Nanobody design against archaeal 30S ribosomal protein S15

Target, 30S ribosomal protein S15 from Archaea: MARWKTGKRPSKGRRPPAQPQKRIKKLNESRQVHFKYDLSRILSETDLEEGQKNSLTASLLVISTRRGIAEAKEYLKGKVEDGVIDESLYDKITSLLDRYSKWR

Starting nanobody, numbered sequentially along the chain rather than by an antibody scheme: QVQLQESGGGLVQPGGSLRLSCAASGSDTRFSMMGWYRQDPGKGRELVALITYGGRIKYAGSVKGRFTISRDNAKNTVYLEMSSLKPEDTAVYYCNAERRRVGSPRQDFWGQGTQVTVSS

Predicted starting complex, target first:
Amino acid sequence: MARWKTGKRPSKGRRPPAQPQKRIKKLNESRQVHFKYDLSRILSETDLEEGQKNSLTASLLVISTRRGIAEAKEYLKGKVEDGVIDESLYDKITSLLDRYSKWR
Amino acid sequence: QVQLQESGGGLVQPGGSLRLSCAASGSDTRFSMMGWYRQDPGKGRELVALITYGGRIKYAGSVKGRFTISRDNAKNTVYLEMSSLKPEDTAVYYCNAERRRVGSPRQDFWGQGTQVTVSS
């Protein structure tokens, strides 16, 4: 008669996934200071007013960390259409967002 | 199709005032930027004033303080209020509109021009 082993060992911190999760690219918060610095250097090459630079930076940080990179890019598309930024600047900022992004 | 129609040009004495208007018609008239250029005979076209959809403004140095640009986005119309006019302001004035869309080539549209003459 086989004896049941009583010393079962649980997996180390592993549990079956409870449900599928949607993964979204967001700004990597641990690199946020470097993102801000690089963004400020990109914006310093423009003729934007300081208030516009500050507003763009604050909005990009909030949108990219709370909602995602895709939403931050949509925000920037609107800025191109409204003449706030040109497409060259759009490309530079979206490349920077991708560089500092992380799946969550 | 986009069409730009200027109006408001004419003959005025030095020190006088004029108001130019430019109405845009056609499809997709949310322009990123609208503005005014001017051209003397035999010379290149020079910027006078620009205004973005959001209201940011740029003037040529020669008109700053004398000219005021504005736009009405609901009417797709840009205005140029010209005051303290000088003989050197005499030119054909052209309305310009620029449309920017990510993933599409930049598009520029021009009006036919309106003559402004400042003379005694």

All structures and binding outcomes here are computed predictions, not measurements.

Round 1. The variant p.Tyr53Leu + p.Gly54Asn + p.Val102Leu ranks lower than the starting design. In CDR2, Leu53 keeps the tyrosine's backbone hydrogen bond and packing with target Asp82, while Asn54 only grazes the surface. In CDR3, Leu102 covers target Lys77, Val80 and Tyr90 as valine does and adds Glu87, but its neighbor Arg101 leaves target Glu81. That loss may contribute, though the three substitutions cannot be separated.

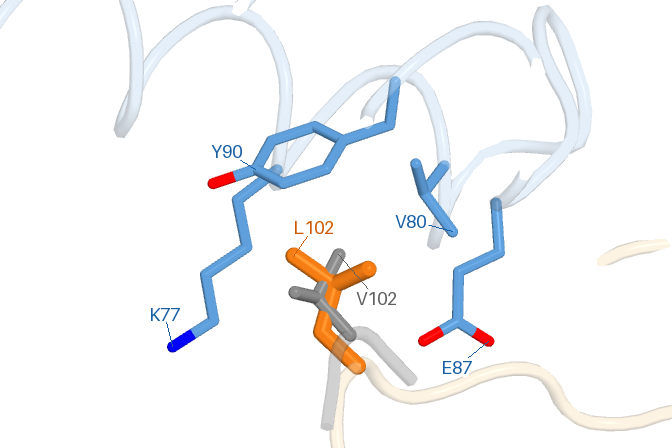
The p.Val102Leu substitution beside target Lys77, Val80, Glu87 and Tyr90, with the old side chain gray, the new one orange and target residues blue. In every panel, a dashed line is a polar contact in that particular model; the discussion ignores those that don't recur across predictions.

Round 2. With p.Gly54Phe + p.Arg101Asn, the nanobody is expected to be a much weaker binder, and no reliable complex emerges. Gly54 lies at the edge of target Asp82, where a phenyl ring may be too bulky. Asparagine at 101 lacks the length and charge of the arginine that rests against target Glu81.

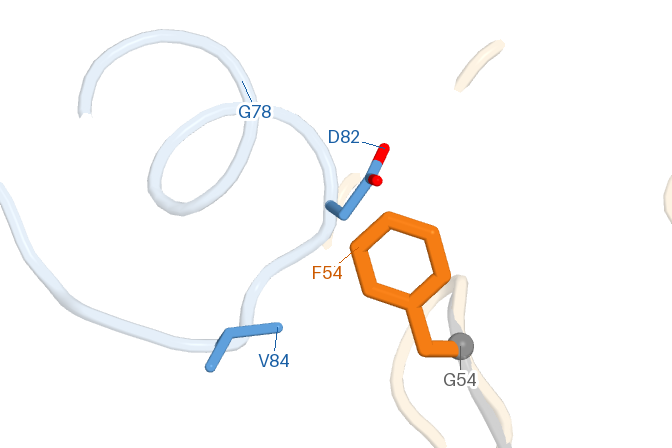
The p.Gly54Phe substitution overlaid on the earlier pose, with target Gly78, Asp82 and Val84.

Round 3. The CDR1 pair p.Phe31Arg + p.Ser32His is disfavored by the calculation. Neither new residue holds a lasting contact, so the hydrogen bond from Ser32 to the backbone of target Glu81 disappears. Binder Arg30 also loses its salt bridge to target Asp82, and Tyr53 its packing there. New hydrogen bonds to Asp82 from binder Thr52 and Gly54 apparently fail to compensate.

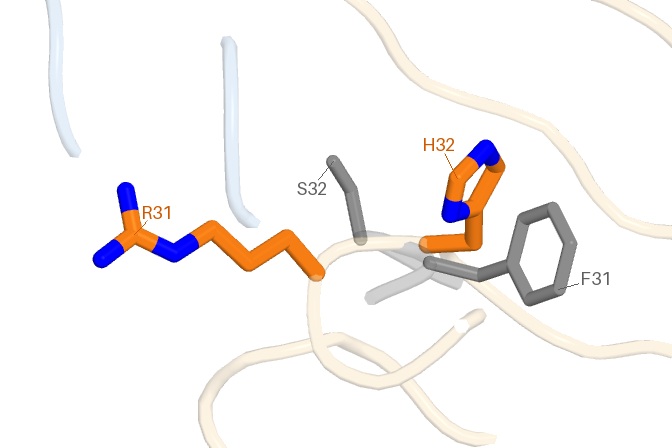
The p.Ser32His and p.Phe31Arg substitutions, with the old binder overlaid on the new pose and no target residue near enough to draw.

Round 4. The variant p.Arg101Asn + p.Val102Arg ranks far lower and has no dependable pose. Besides removing the arginine beside target Glu81, it puts a positive charge where valine meets the helical patch of target Lys77, Val80 and Tyr90. That patch probably suits a nonpolar group better.

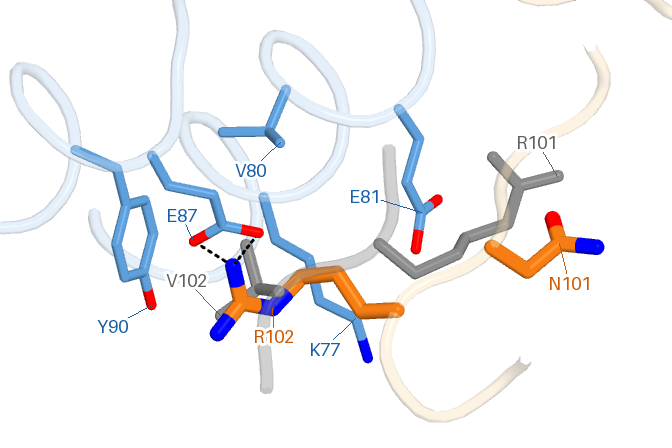
The p.Val102Arg and p.Arg101Asn substitutions with target Lys77, Val80, Glu81, Glu87 and Tyr90.

Round 5. The calculation favors p.Thr52Asn + p.Arg100Lys, which becomes the best design so far. In CDR2, Thr52 hardly reaches the target, whereas Asn52 lies against the loop residue Gly83 and hydrogen-bonds to its backbone. In CDR3, Lys100 trades arginine's contacts with target Val80 and the Ile85 backbone for packing and a salt bridge with Glu87. Binder Ser32 now bonds to target Glu81 backbone to backbone. Either substitution could supply the gain.

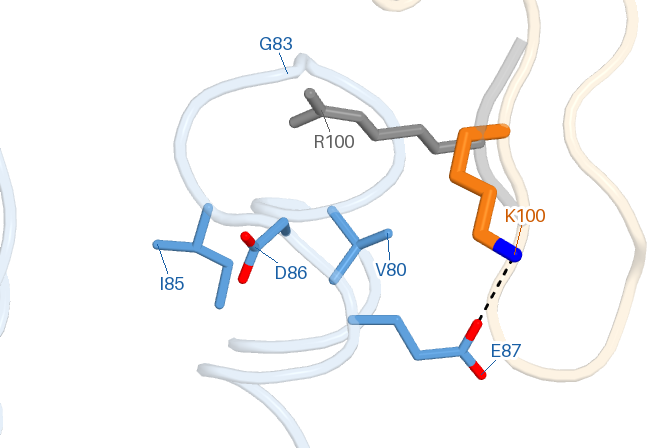
The p.Arg100Lys substitution with target Val80, Gly83, Ile85, Asp86 and Glu87.

Round 6. Adding p.Arg30Tyr + p.Ser104Arg gives a design expected to be a far weaker binder, with no trustworthy placement on the target. Tyrosine cannot reproduce the salt bridge between CDR1 Arg30 and target Asp82. Ser104, in CDR3, only brushes target Glu87, so position 30 is the more obvious suspect, though it is not tested alone.

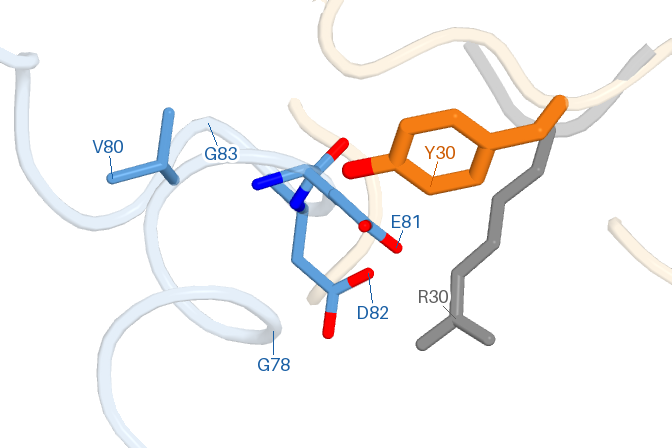
The p.Arg30Tyr substitution overlaid on the earlier pose, with target Gly78, Val80, Glu81, Asp82 and Gly83.

Round 7. The combination p.Tyr53Asn + p.Arg101Asn + p.Val102Met is strongly disfavored, and its pose is unresolved. It disturbs three packing sites together: the ring against target Asp82, the arginine against Glu81 and the compact valine against Val80 and Tyr90. Asn101 recurs from two other heavy losses, but always in company, so its share is uncertain.

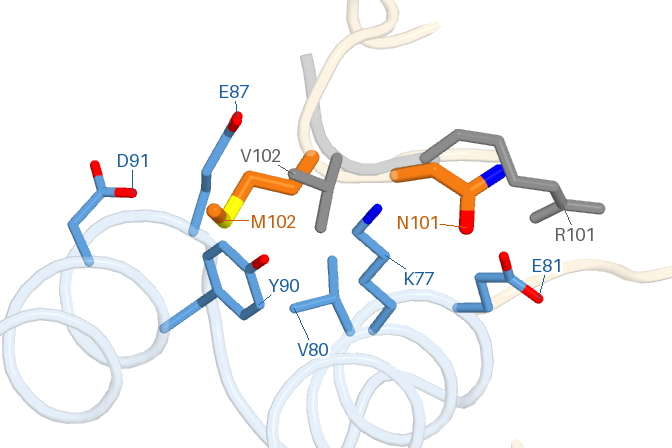
The p.Val102Met and p.Arg101Asn substitutions overlaid on the earlier pose, with target Lys77, Val80, Glu81, Glu87, Tyr90 and Asp91.

Round 8. The variant p.Asn52Ser + p.Ser104Met ranks below the best design so far. Ser52 still touches target Gly83 but loses the hydrogen bond, presumably because it is shorter than asparagine. Met104 finds no stable partner. Elsewhere, binder Arg56 exchanges a hydrogen bond to the target Asp47 backbone for packing on Leu48, and Lys100 packs less closely on Glu87.

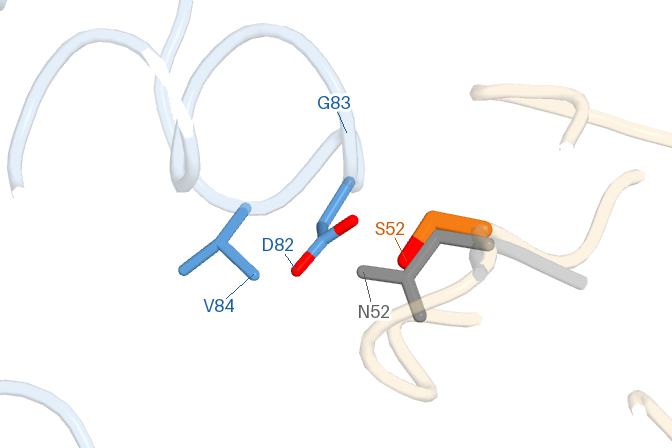
The p.Asn52Ser substitution with target Asp82, Gly83 and Val84.

Round 9. With p.Arg56Gly + p.Val102Asn, the ranking falls sharply and no credible complex forms. Glycine removes the CDR2 side chain that makes both a salt bridge and a backbone hydrogen bond with Asp47, in a second target loop. Asparagine brings a polar amide to the Val80 and Tyr90 patch, so two separate anchors are probably compromised.

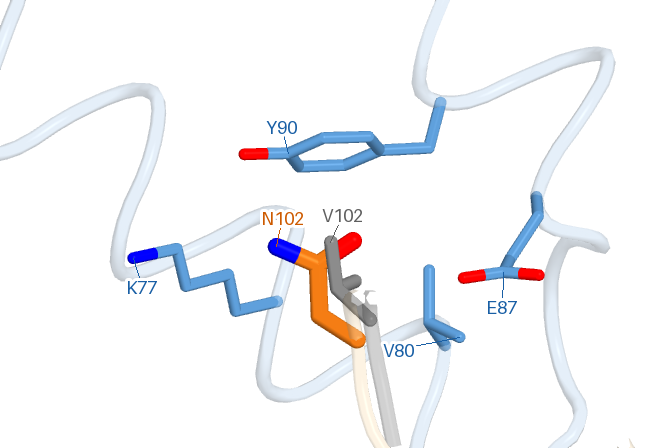
The p.Val102Asn substitution with target Lys77, Val80, Glu87 and Tyr90.

Round 10. The pair p.Arg56Lys + p.Lys100Asn is expected to make a weaker binder. Lys56 pairs with target Glu49 and gives up both links to Asp47, which arginine's broad guanidinium group may be better shaped to make. The short, neutral Asn100 loses the salt bridge to target Glu87 and merely skims Val80 and Glu81.

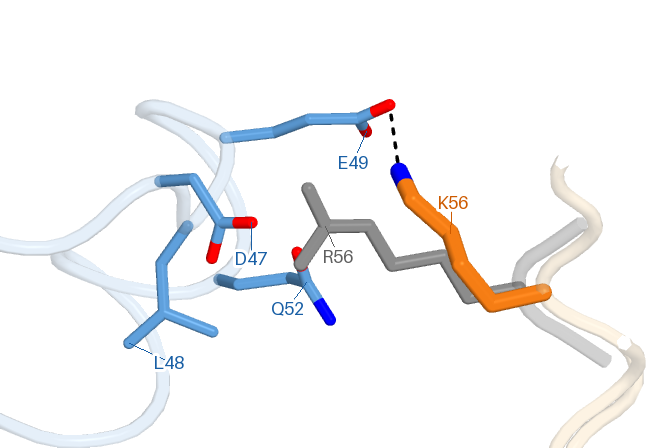
The p.Arg56Lys substitution with target Asp47, Leu48, Glu49 and Gln52.

Round 11. The calculation disfavors p.Ser32Thr + p.Asn52His + p.Tyr53Leu. Thr32 packs on target Glu81 and bonds to its backbone, but His52 loses the hydrogen bond to Gly83, and the backbone bond to Asp82 passes from position 53 to Gly54. Binder Arg56 loses its bond to the Asp47 backbone, while Arg30 gains a salt bridge to Glu81. As in round 8, a lower rank accompanies the loss of the Gly83 and Asp47 backbone bonds, suggesting that they matter.

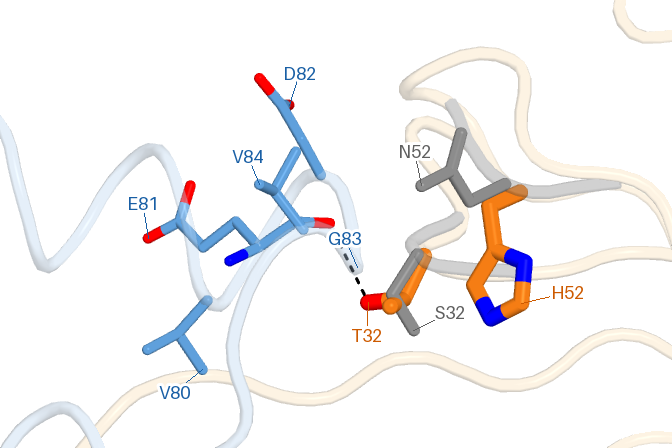
The p.Ser32Thr and p.Asn52His substitutions with target Val80, Glu81, Asp82, Gly83 and Val84.

Round 12. In CDR3, p.Val102Asp + p.Gly103Asn ranks much lower, leaving the binding mode undefined. Aspartate places a negative charge on a largely nonpolar patch close to target Glu87. Gly103 hydrogen-bonds to Glu87 through its backbone, and adding a side chain may restrict the conformation that allows this.

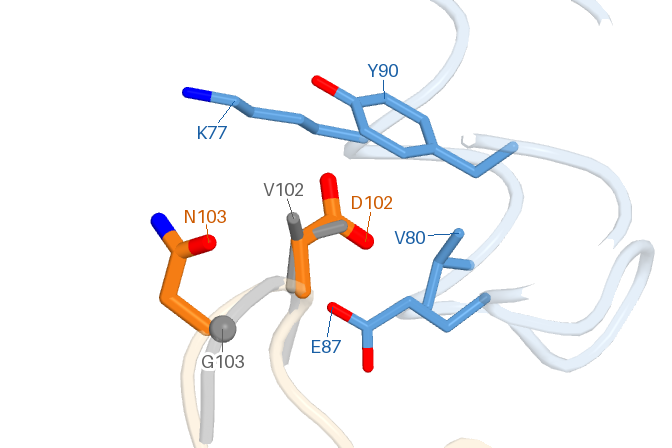
The p.Val102Asp and p.Gly103Asn substitutions overlaid on the earlier pose, with target Lys77, Val80, Glu87 and Tyr90.

Round 13. The variant p.Phe31Gln + p.Ser32Thr + p.Lys58Arg is expected to be a weaker binder. Gln31 loses phenylalanine's faint contact with target Glu81, while Thr32 again packs there and bonds to the backbone. In CDR2, Lys58 forms a salt bridge with target Asp47 that Arg58 does not keep. That is the clearest loss, and it shows that conserving a charge need not conserve a contact.

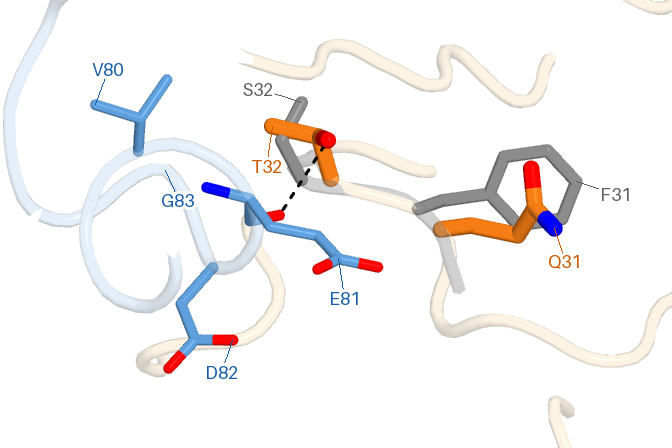
The p.Ser32Thr and p.Phe31Gln substitutions with target Val80, Glu81, Asp82 and Gly83.

Round 14. The calculation strongly disfavors p.Arg101Tyr + p.Val102Ala. Tyr101 makes only glancing contact with target Glu81, where arginine packs properly. Ala102 retains target Lys77 but no longer reaches Val80 or Tyr90. A single methyl group seems too small to cover this patch.

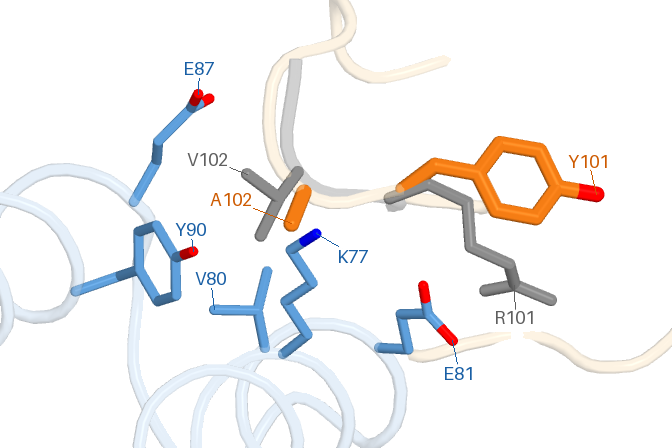
The p.Val102Ala and p.Arg101Tyr substitutions with target Lys77, Val80, Glu81, Glu87 and Tyr90.

Round 15. With p.Tyr53Arg + p.Val102Leu, the ranking is essentially unchanged, and the round 5 design stays. Arg53 preserves tyrosine's packing and backbone bond with target Asp82 and adds a salt bridge. Leu102 keeps valine's partners and extends to Glu87. These extra contacts bring no net benefit, and the contacts alone do not say why.

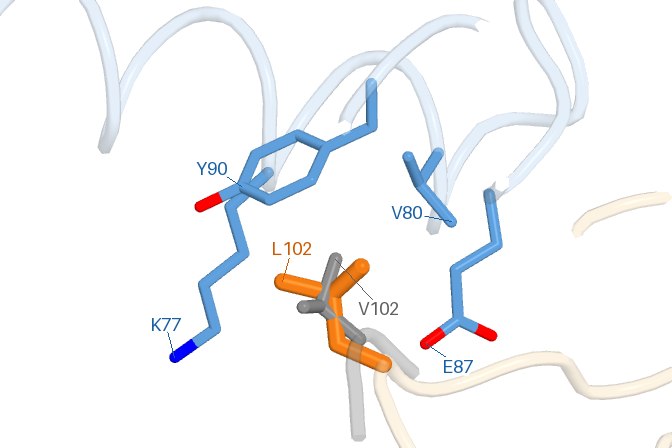
The p.Val102Leu substitution with target Lys77, Val80, Glu87 and Tyr90.

Round 16. The variant p.Tyr53Arg + p.Gly54Ala + p.Ser104Arg ranks higher and becomes the best design so far. Arg53 again adds a salt bridge to target Asp82, and binder Arg30 gains one to Glu81. Ala54 lightly contacts Asp82 and Val84, while Arg104, like serine, only brushes Glu87. More positive charge plausibly suits this acidic surface, but Arg53 cannot take sole credit. Tolerance of Arg104 here also points toward Tyr30 as the problem in round 6.

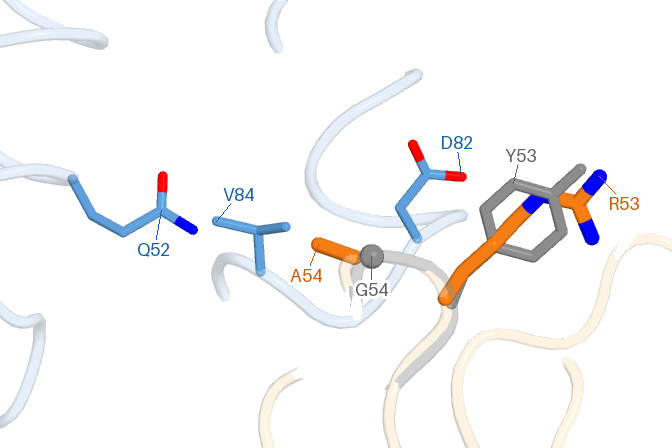
The p.Tyr53Arg and p.Gly54Ala substitutions with target Gln52, Asp82 and Val84.

Round 17. Adding p.Ser32Gln + p.Arg101Tyr leaves the predicted binding about level, and neither substitution is carried forward. Gln32 keeps the backbone bond to target Glu81 and adds packing on Asp82 and Gly83. Tyr101 packs on Glu81 as arginine does, now joined by binder Arg30. Position 101 therefore seems not to require a positive charge, which implicates Ala102 in round 14.

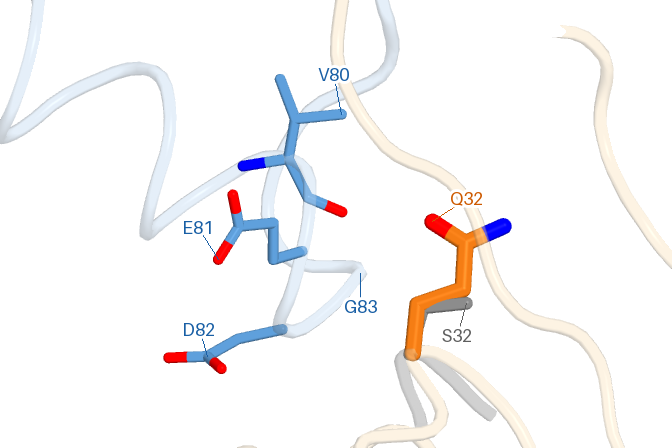
The p.Ser32Gln substitution with target Val80, Glu81, Asp82 and Gly83.

Round 18. The pair p.Arg30His + p.Lys100Trp is expected to make a stronger binder and is kept. In the round 16 design, Lys100 has left target Glu87 and only skims Val80 and Glu81, whereas tryptophan's broad ring lies across Val80, Gly83 and Asp86. His30 replaces two salt bridges with packing on Glu81 and a hydrogen bond to Asp82. Binder Arg53 loses its salt bridge too, while Arg56 gains a hydrogen bond to target Gln52 and Ser32 one to the Glu81 backbone. Close fit appears to outweigh the lost ion pairs, though neither substitution is isolated.

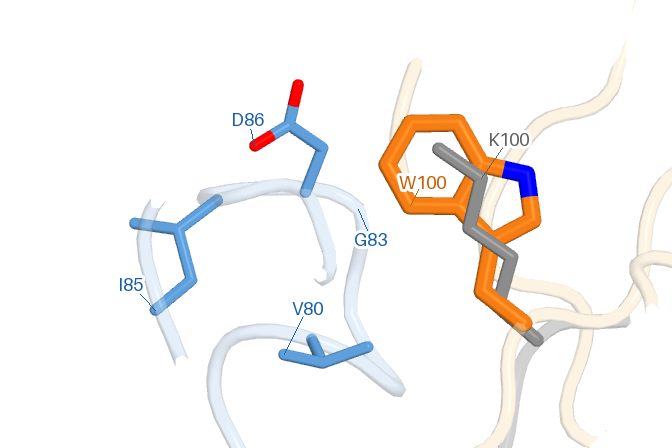
The p.Lys100Trp substitution with target Val80, Gly83, Ile85 and Asp86.

Round 19. The variant p.Arg56Lys + p.Arg101Asp + p.Val102Ile ranks far lower. Ile102 retains all of valine's partners, and Lys56 keeps the bond to the target Asp47 backbone but loses Gln52. Asp101 sets a negative charge next to target Glu81, making repulsion the likeliest main cause.

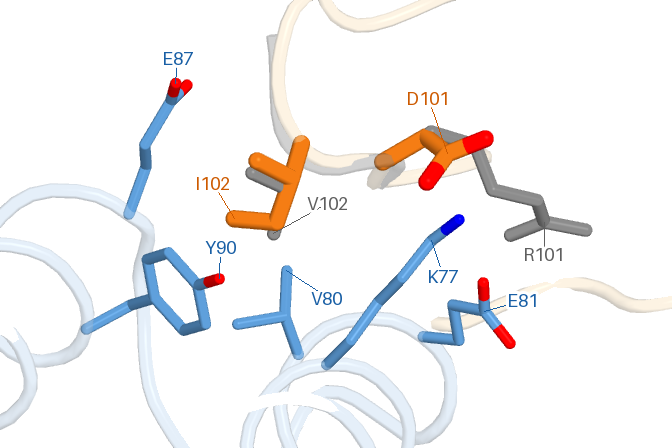
The p.Val102Ile and p.Arg101Asp substitutions with target Lys77, Val80, Glu81, Glu87 and Tyr90.

The best design overall comes from round 18 and carries p.Arg30His + p.Thr52Asn + p.Tyr53Arg + p.Gly54Ala + p.Arg100Trp + p.Ser104Arg relative to the start. It is expected to be a much stronger binder than the starting nanobody, and its interface is modelled with confidence.

Final sequence: QVQLQESGGGLVQPGGSLRLSCAASGSDTHFSMMGWYRQDPGKGRELVALINRAGRIKYAGSVKGRFTISRDNAKNTVYLEMSSLKPEDTAVYYCNAERWRVGRPRQDFWGQGTQVTVSS

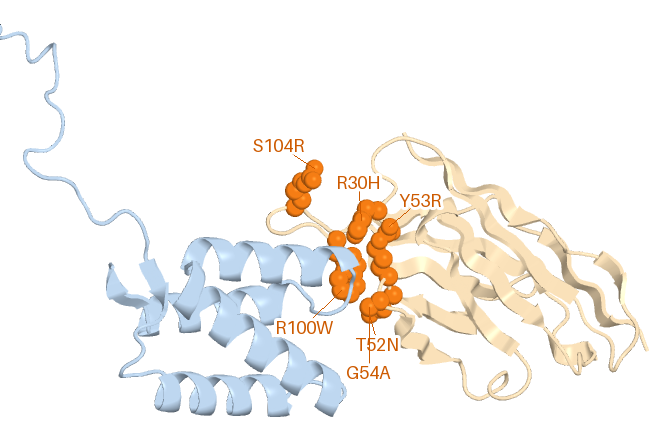
The whole final complex, with the target pale blue, the binder pale orange and the side chains that differ from the start as orange spheres.

The predictions favor a binder that grips the helix end and loop from target Val80 to Glu87. In CDR3, they favor a medium, branched hydrophobic side chain at 102 against Lys77, Val80 and Tyr90, with valine the best supported. Beside it, they favor a broad aromatic at 100 over Val80, Gly83 and Asp86, a long side chain such as arginine or tyrosine at 101 against Glu81, and glycine at 103 bonding to Glu87.

In CDR1 and CDR2, the calculation favors well-placed hydrogen bonds: His30 to target Asp82, Ser32 to the Glu81 backbone, Asn52 to the Gly83 backbone and the backbone of Arg53 to Asp82. Position 54 is best kept small, and Arg56 provides a second anchor at target Asp47 and Gln52.

The predictions argue against negative charge at 101 or 102, polar or very small side chains at 102, asparagine at 101, and replacing Asn52 or Arg56. Acidic as this site is, extra salt bridges do not reliably raise the rank. Every substitution is tested alongside others, so these preferences remain inferences.